# Reading mutations in a minibinder against a PTS EIIB domain

The target is a PTS EIIB type-4 domain-containing protein from Bacillota, possibly one domain of it: MGKNFIRVDDRLIHGQIITKWAINLEIKNIVAIDDKTAANPMLKSIMTMSVPKNYKTYMCSMAESKEMIEKLDSEEGNNLIIVRFPSLLKELCRNEFRPQWINIGNVSKKEGAQYEITHNVFLSDADIEILEVLHGEGLKISFQLVPDTPLITWDKERHKYVRE

The starting design is a minibinder of 79 residues: GMSSKERLEKIREMLMGGDYEGYFKAVRELRDDIDRRYDEAGPDDEEKRKEILKEKAEVEKAAAKIVDDFLEKLRKEQQ

The site on the target includes a largely hydrophobic helical stretch carrying Met42, Ser45, Ile46, Met47, Met49 and Ser50, followed by a loop with Val51, Pro52 and Lys53. Nearby, His14, Gly15 and Gln16 lead from a loop into another helix. The binder approaches mainly with its second and third helices, and its first helix contributes Leu15.

Every structure and outcome here is computed, and none is measured in an experiment. Each candidate is made from, and compared with, the best design so far, called the parent sequence.

## Candidate 1: F24M/A62G

Under F24M/A62G, interaction with the target is predicted to be favoured. In the binder's second helix, Phe24 lies across target Met42, Ser45, Ile46 and Met49, whereas the slimmer, more flexible methionine keeps only Ser45 and Met49. Binder position 62, in the third helix, has no lasting contact as alanine or glycine.

Elsewhere, binder Asp32 gains a salt bridge to target Lys53, and binder Ala64 leaves target Ser50. A small shift in seating may explain the gain, but neither mutation can be credited alone. Both are carried forward.

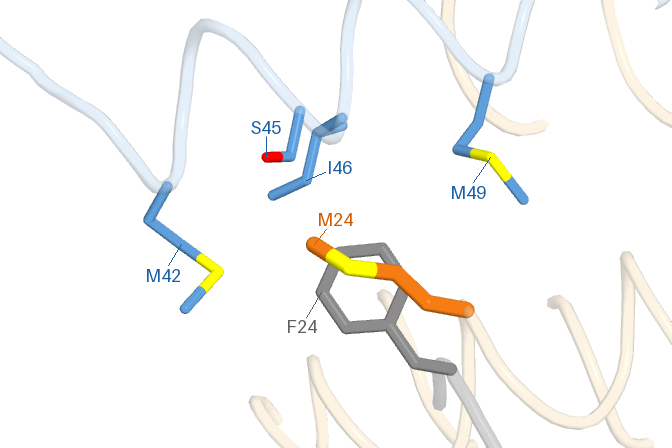
F24M beside target Met42, Ser45, Ile46 and Met49, with the old side chain gray, the new one orange and the target's residues blue. These views use one predicted model apiece and draw its polar contacts as dashes; only those that persist from model to model count as bonds in the text.

## Candidate 2: A64N/K65W

The affinity of A64N/K65W is estimated to be far lower than that of the parent sequence. In the parent's third helix, Ala64 rests against target Gly15 and Gln16, and Lys65 only grazes Gln16. The candidate cannot be placed reliably on the target, so its new contacts are unknown. Both replacements add bulk, and crowding is a plausible cause, since alanine allows a close approach to the target's backbone. The parent sequence stays.

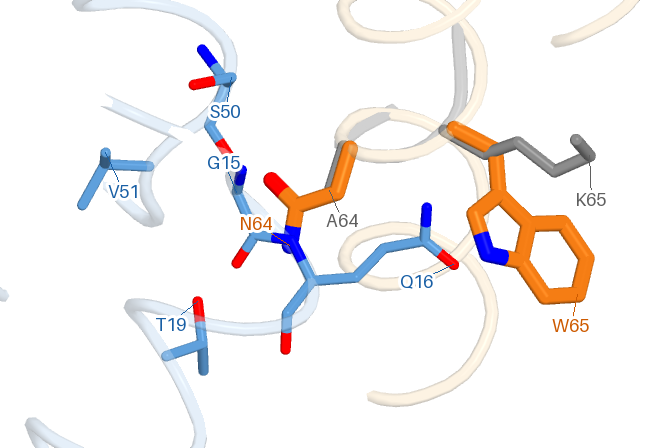
A64N/K65W laid onto the earlier design's pose, near target Gly15, Gln16, Thr19, Ser50 and Val51.

## Candidate 3: L15I/E60I

Carrying L15I/E60I, the binder is predicted to be much weaker than the parent sequence. Binder Leu15 normally meets target Ile46, while Glu60, in the third helix, leans on target Pro52. No dependable bound arrangement emerges for the candidate. Isoleucine branches close to the backbone, so it may fit poorly in leucine's place, and at position 60 it also removes a charge. Either change could be responsible, and neither is kept.

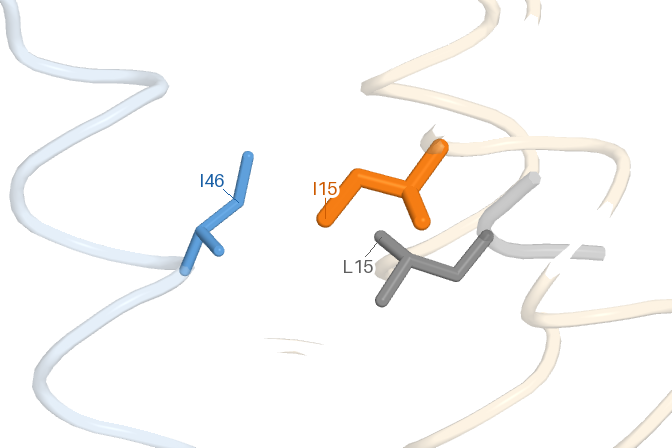
L15I beside target Ile46.

## Candidate 4: A64Q/F70M

With A64Q/F70M, predicted engagement with the target fades sharply. The parent holds Ala64 against target Gly15 and Gln16, and Phe70, further along the third helix, against target Ile46. The candidate's position on the target is too uncertain to read. A larger residue at 64 again accompanies a large loss, although removing the aromatic ring at 70 could also contribute. The pair is discarded.

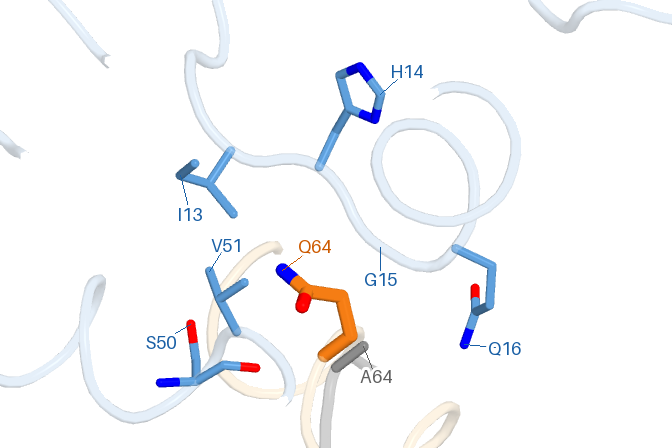
A64Q among target Ile13, His14, Gly15, Gln16, Ser50 and Val51.

## Candidate 5: D32G/R75K

Under D32G/R75K, interaction with the target is expected to be disfavoured. Glycine at binder position 32, in the second helix, gives up the salt bridge to target Lys53 and offers no lasting contact in return. Late in the third helix, binder Arg75 brushes target Arg11, while lysine brushes Asp10 and Ser108 instead.

The missing charge pair is the likelier explanation, perhaps together with glycine's tendency to loosen a helix, but the mutations are not tested separately. The parent sequence is retained.

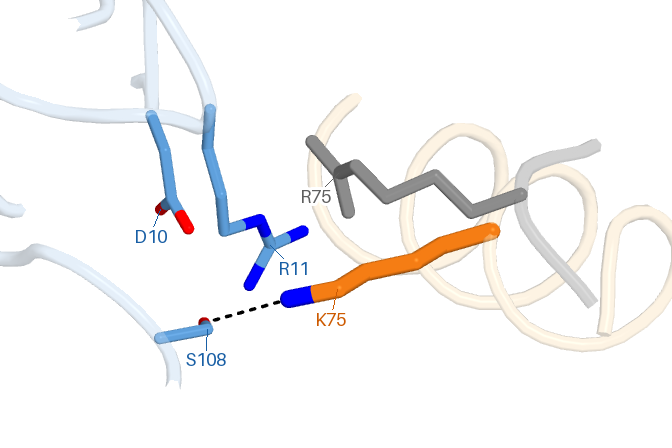
R75K near target Asp10, Arg11 and Ser108.

## Candidate 6: M24K/A64L

The affinity of M24K/A64L is estimated to fall far below that of the parent sequence. Binder Met24 ordinarily touches target Ser45 and Met49, and binder Ala64 touches Gly15 and Gln16. The candidate yields no trustworthy complex, and is dropped.

Lysine would bring a charge to a mostly nonpolar patch. Meanwhile, polar and hydrophobic replacements for Ala64 have now both accompanied large losses. This suggests a size limit there, although each comes with a second mutation.

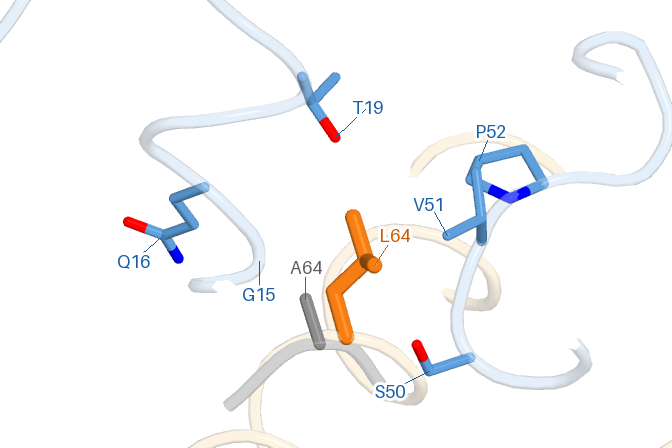
A64L near target Gly15, Gln16, Thr19, Ser50, Val51 and Pro52.

## Candidate 7: L71K

Carrying L71K, the binder is computed to be far weaker than the parent sequence. Leu71, in the binder's third helix, sits against target Met47, and with lysine the model finds no convincing way to dock. Here a single mutation accounts for the loss. The probable reason is that a hydrophobic contact is exchanged for a charge that is costly to bury, with the target's positive Arg11 nearby. Leucine stays.

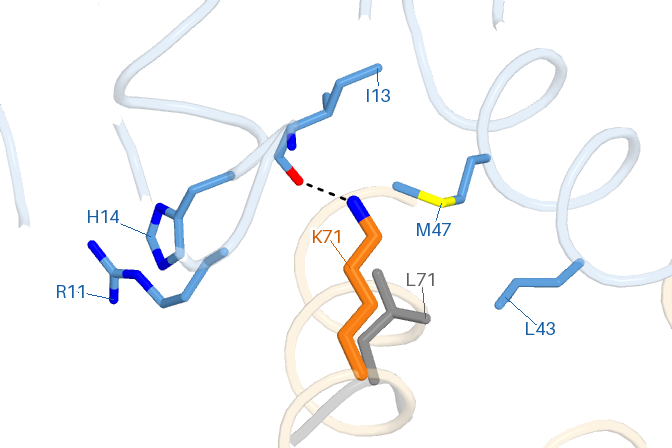
L71K near target Arg11, Ile13, His14, Leu43 and Met47.

## Candidate 8: Y23F

With Y23F, predicted engagement with the target intensifies greatly. Tyr23, in the binder's second helix, contacts target Met49; phenylalanine keeps that contact and also reaches Ile46. Further along the helix, binder Arg31 gains a hydrogen bond to the backbone of target Val51.

The mutation removes only a hydroxyl group. A buried hydroxyl needs a hydrogen-bonding partner, so the plain ring plausibly settles more easily against these nonpolar side chains. This candidate becomes the parent sequence.

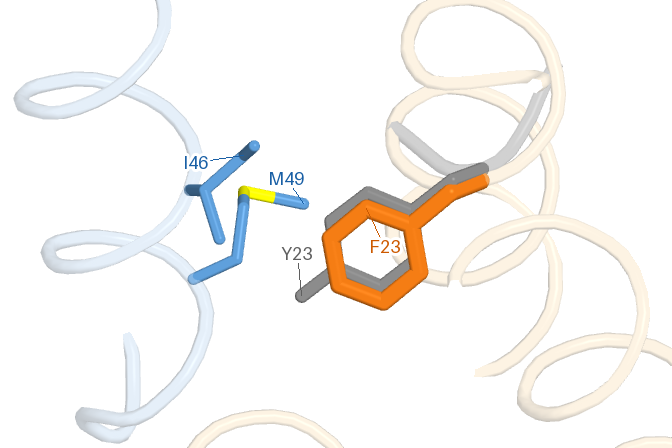
Y23F beside target Ile46 and Met49.

## Candidate 9: V27S/L71I

Under V27S/L71I, interaction with the target is predicted to be strongly disfavoured. In the binder's second helix, Val27 presses against target Met49, which the smaller, polar serine scarcely reaches. Binder Ile71 keeps leucine's contact with target Met47 and adds Arg11 and Ile13. Binder Ala64 regains target Ser50, and binder Arg75 hydrogen-bonds to target Ser108.

However, binder Arg31 loses its hydrogen bonds to the backbone of target Met49 and Val51, and ends up near the like-charged Lys53. The salt bridge from binder Asp32 to that lysine also disappears. The gains along the third helix apparently cannot repay the losses along the second. Neither mutation is kept.

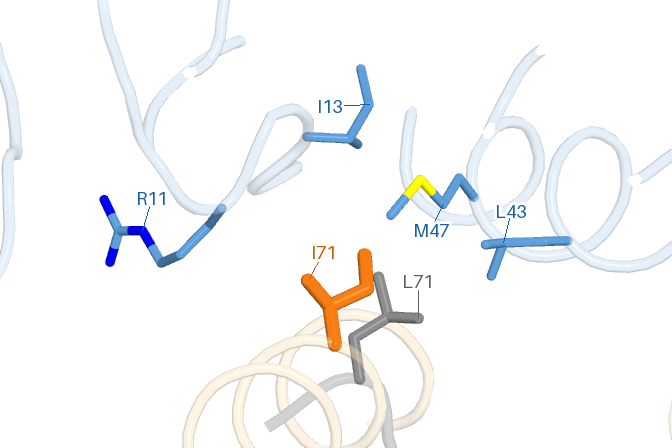
L71I near target Arg11, Ile13, Leu43 and Met47.

## Candidate 10: M24F

The affinity of M24F is estimated to be lower than that of the parent sequence. Restoring the binder's original phenylalanine adds target Met42 and Ile46 to the Ser45 and Met49 that methionine already touches. These contacts do not explain the decline, and they show that wider coverage need not improve a prediction. Met24 remains in the parent sequence.

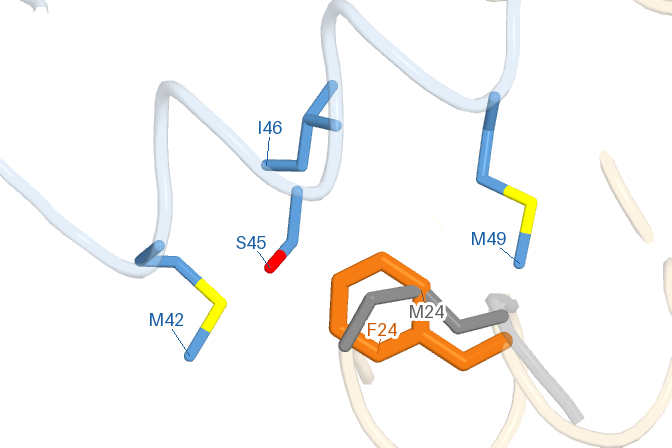
M24F beside target Met42, Ser45, Ile46 and Met49.

## Candidate 11: F70Y

Carrying F70Y, the binder is predicted to be about as strong as the parent sequence. Either ring at binder position 70 rests on target Ile46. The added hydroxyl seems to be tolerated, perhaps because it can face solvent. Compare binder position 23, where the same chemical difference matters greatly. With no clear gain, Phe70 stays.

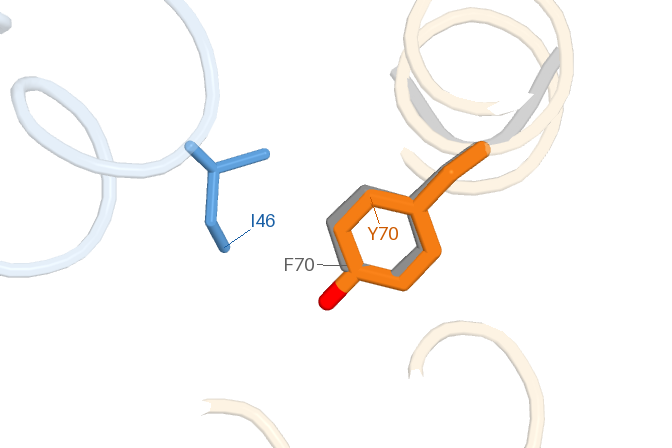
F70Y beside target Ile46.

## Candidate 12: F70A/R75E

With F70A/R75E, computed engagement with the target fades steeply. Alanine at binder position 70 loses the ring's contact with target Ile46. At binder position 75, a glancing contact with target Arg11 gives way to an equally faint one between glutamate and target Arg84. Uncovering Ile46 is a reasonable explanation, though the charge reversal may share the responsibility. The parent sequence is unchanged.

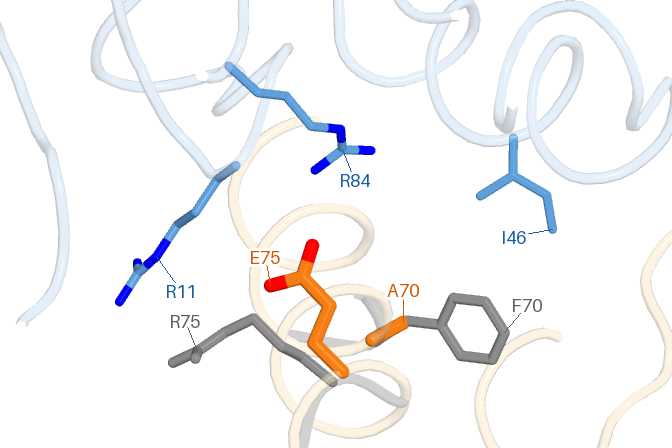
F70A/R75E with target Arg11, Ile46 and Arg84.

## Candidate 13: M24F/F70Y

Under M24F/F70Y, interaction with the target is expected to be essentially unaffected. Binder Phe24 again adds target Met42 and Ile46 to Ser45 and Met49, while binder Tyr70 keeps the contact with Ile46. The penalty of M24F alone is not apparent here, which hints that its effect depends on other positions, though the contacts do not reveal how. The pair is not carried forward.

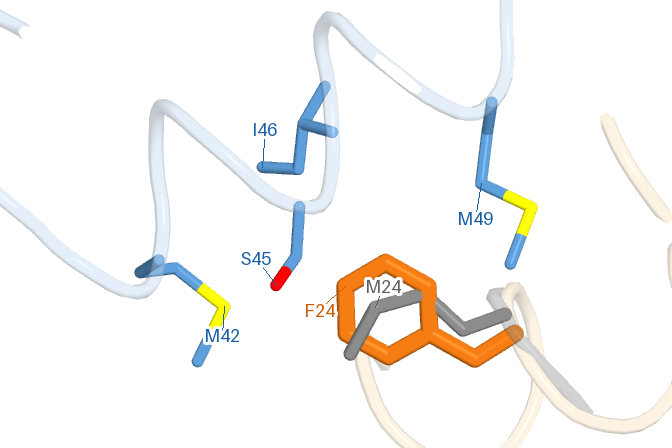
M24F with target Met42, Ser45, Ile46 and Met49.

## Candidate 14: M24F/A63I

The affinity of M24F/A63I is estimated to be higher than that of the parent sequence. Binder Phe24 makes the same broader contacts, spanning target Met42, Ser45, Ile46 and Met49. In the binder's third helix, Ala63 just brushes target Met49, and isoleucine lightly touches both Met49 and Ser50.

Because M24F alone fares worse on this same parent, the comparison points to A63I as the helpful change, at least alongside Phe24. Its contacts are faint, so it may work by filling space at the interface edge or by bracing the binder's helices. Both mutations enter the parent sequence.

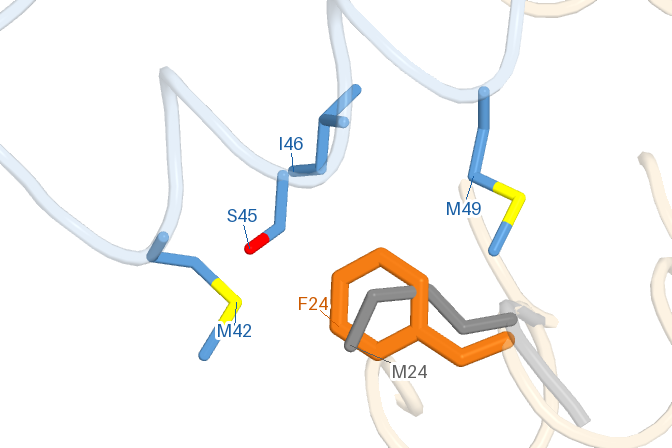
M24F against target Met42, Ser45, Ile46 and Met49.

## Candidate 15: D68N/R75Y

Carrying D68N/R75Y, the binder is predicted to be weaker than the parent sequence. Asp68, in the binder's third helix, lies against target His14 and hydrogen-bonds to His14, Gln16 and the backbone of Gly15 and Gln16. Asparagine keeps the His14 and Gly15 interactions but loses those with Gln16, as do binder Ala64 and Lys65. Binder Tyr75 trades arginine's contact with target Arg11 for a hydrogen bond to Arg84.

A carboxylate accepts hydrogen bonds through both oxygens, which suits the backbone NH groups exposed at the start of a helix. Replacing it with an amide may weaken that anchor, although R75Y could also contribute. Neither mutation is adopted.

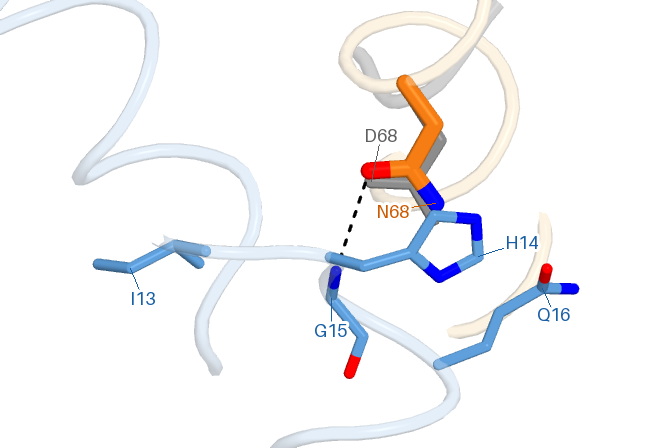
D68N near target Ile13, His14, Gly15 and Gln16.

## Candidate 16: M14R

With M14R, predicted engagement with the target remains about steady. Binder position 14, in the first helix, has no persistent target contact as either methionine or arginine. That probably explains why so large a chemical change matters so little. The parent sequence keeps Met14.

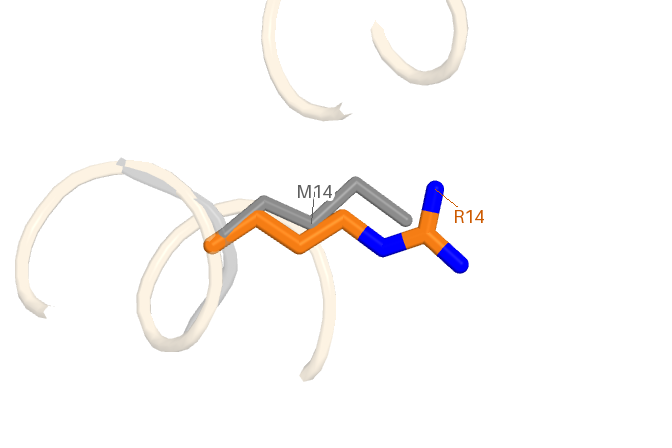
M14R, with no target residue close enough to be drawn.

## The resulting design

The best design overall is candidate 14: GMSSKERLEKIREMLMGGDYEGFFKAVRELRDDIDRRYDEAGPDDEEKRKEILKEKAEVEKGIAKIVDDFLEKLRKEQQ

It differs from the start by Y23F/A62G/A63I, with position 24 back at phenylalanine. It is predicted to bind far better than the starting design, and its interface is modelled with confidence.

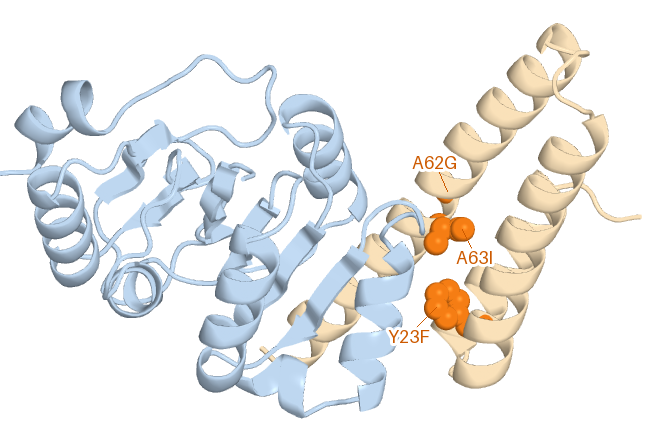
The whole final complex, with the target pale blue, the binder pale orange and the side chains that differ from the start as orange spheres.

## What this target wants from a binder

The predictions favour a hydrophobic surface over target Met42, Ile46, Met47 and Met49, supplied by binder Leu15, Tyr20, Phe23, Phe24, Val27, Val67, Phe70 and Leu71. The clearest preferences are phenylalanine over tyrosine at binder position 23 and leucine over lysine at 71. Either aromatic ring serves at 70. Position 24 depends on its context, with phenylalanine doing best alongside Ile63.

Polar anchors flank this surface. Binder Asp68 hydrogen-bonds to the target's His14 to Gln16 segment, beside the small Ala64. On the other flank, binder Arg31 hydrogen-bonds to the backbone of target Met49 and Val51, while binder Asp32 and Asp35 form salt bridges with target Lys53.

The predictions argue against putting a charge into the hydrophobic surface. More tentatively, since the evidence comes from paired mutations, they discourage enlarging binder position 64, shrinking 27 or 70, and removing the acidic side chains at 32 and 68.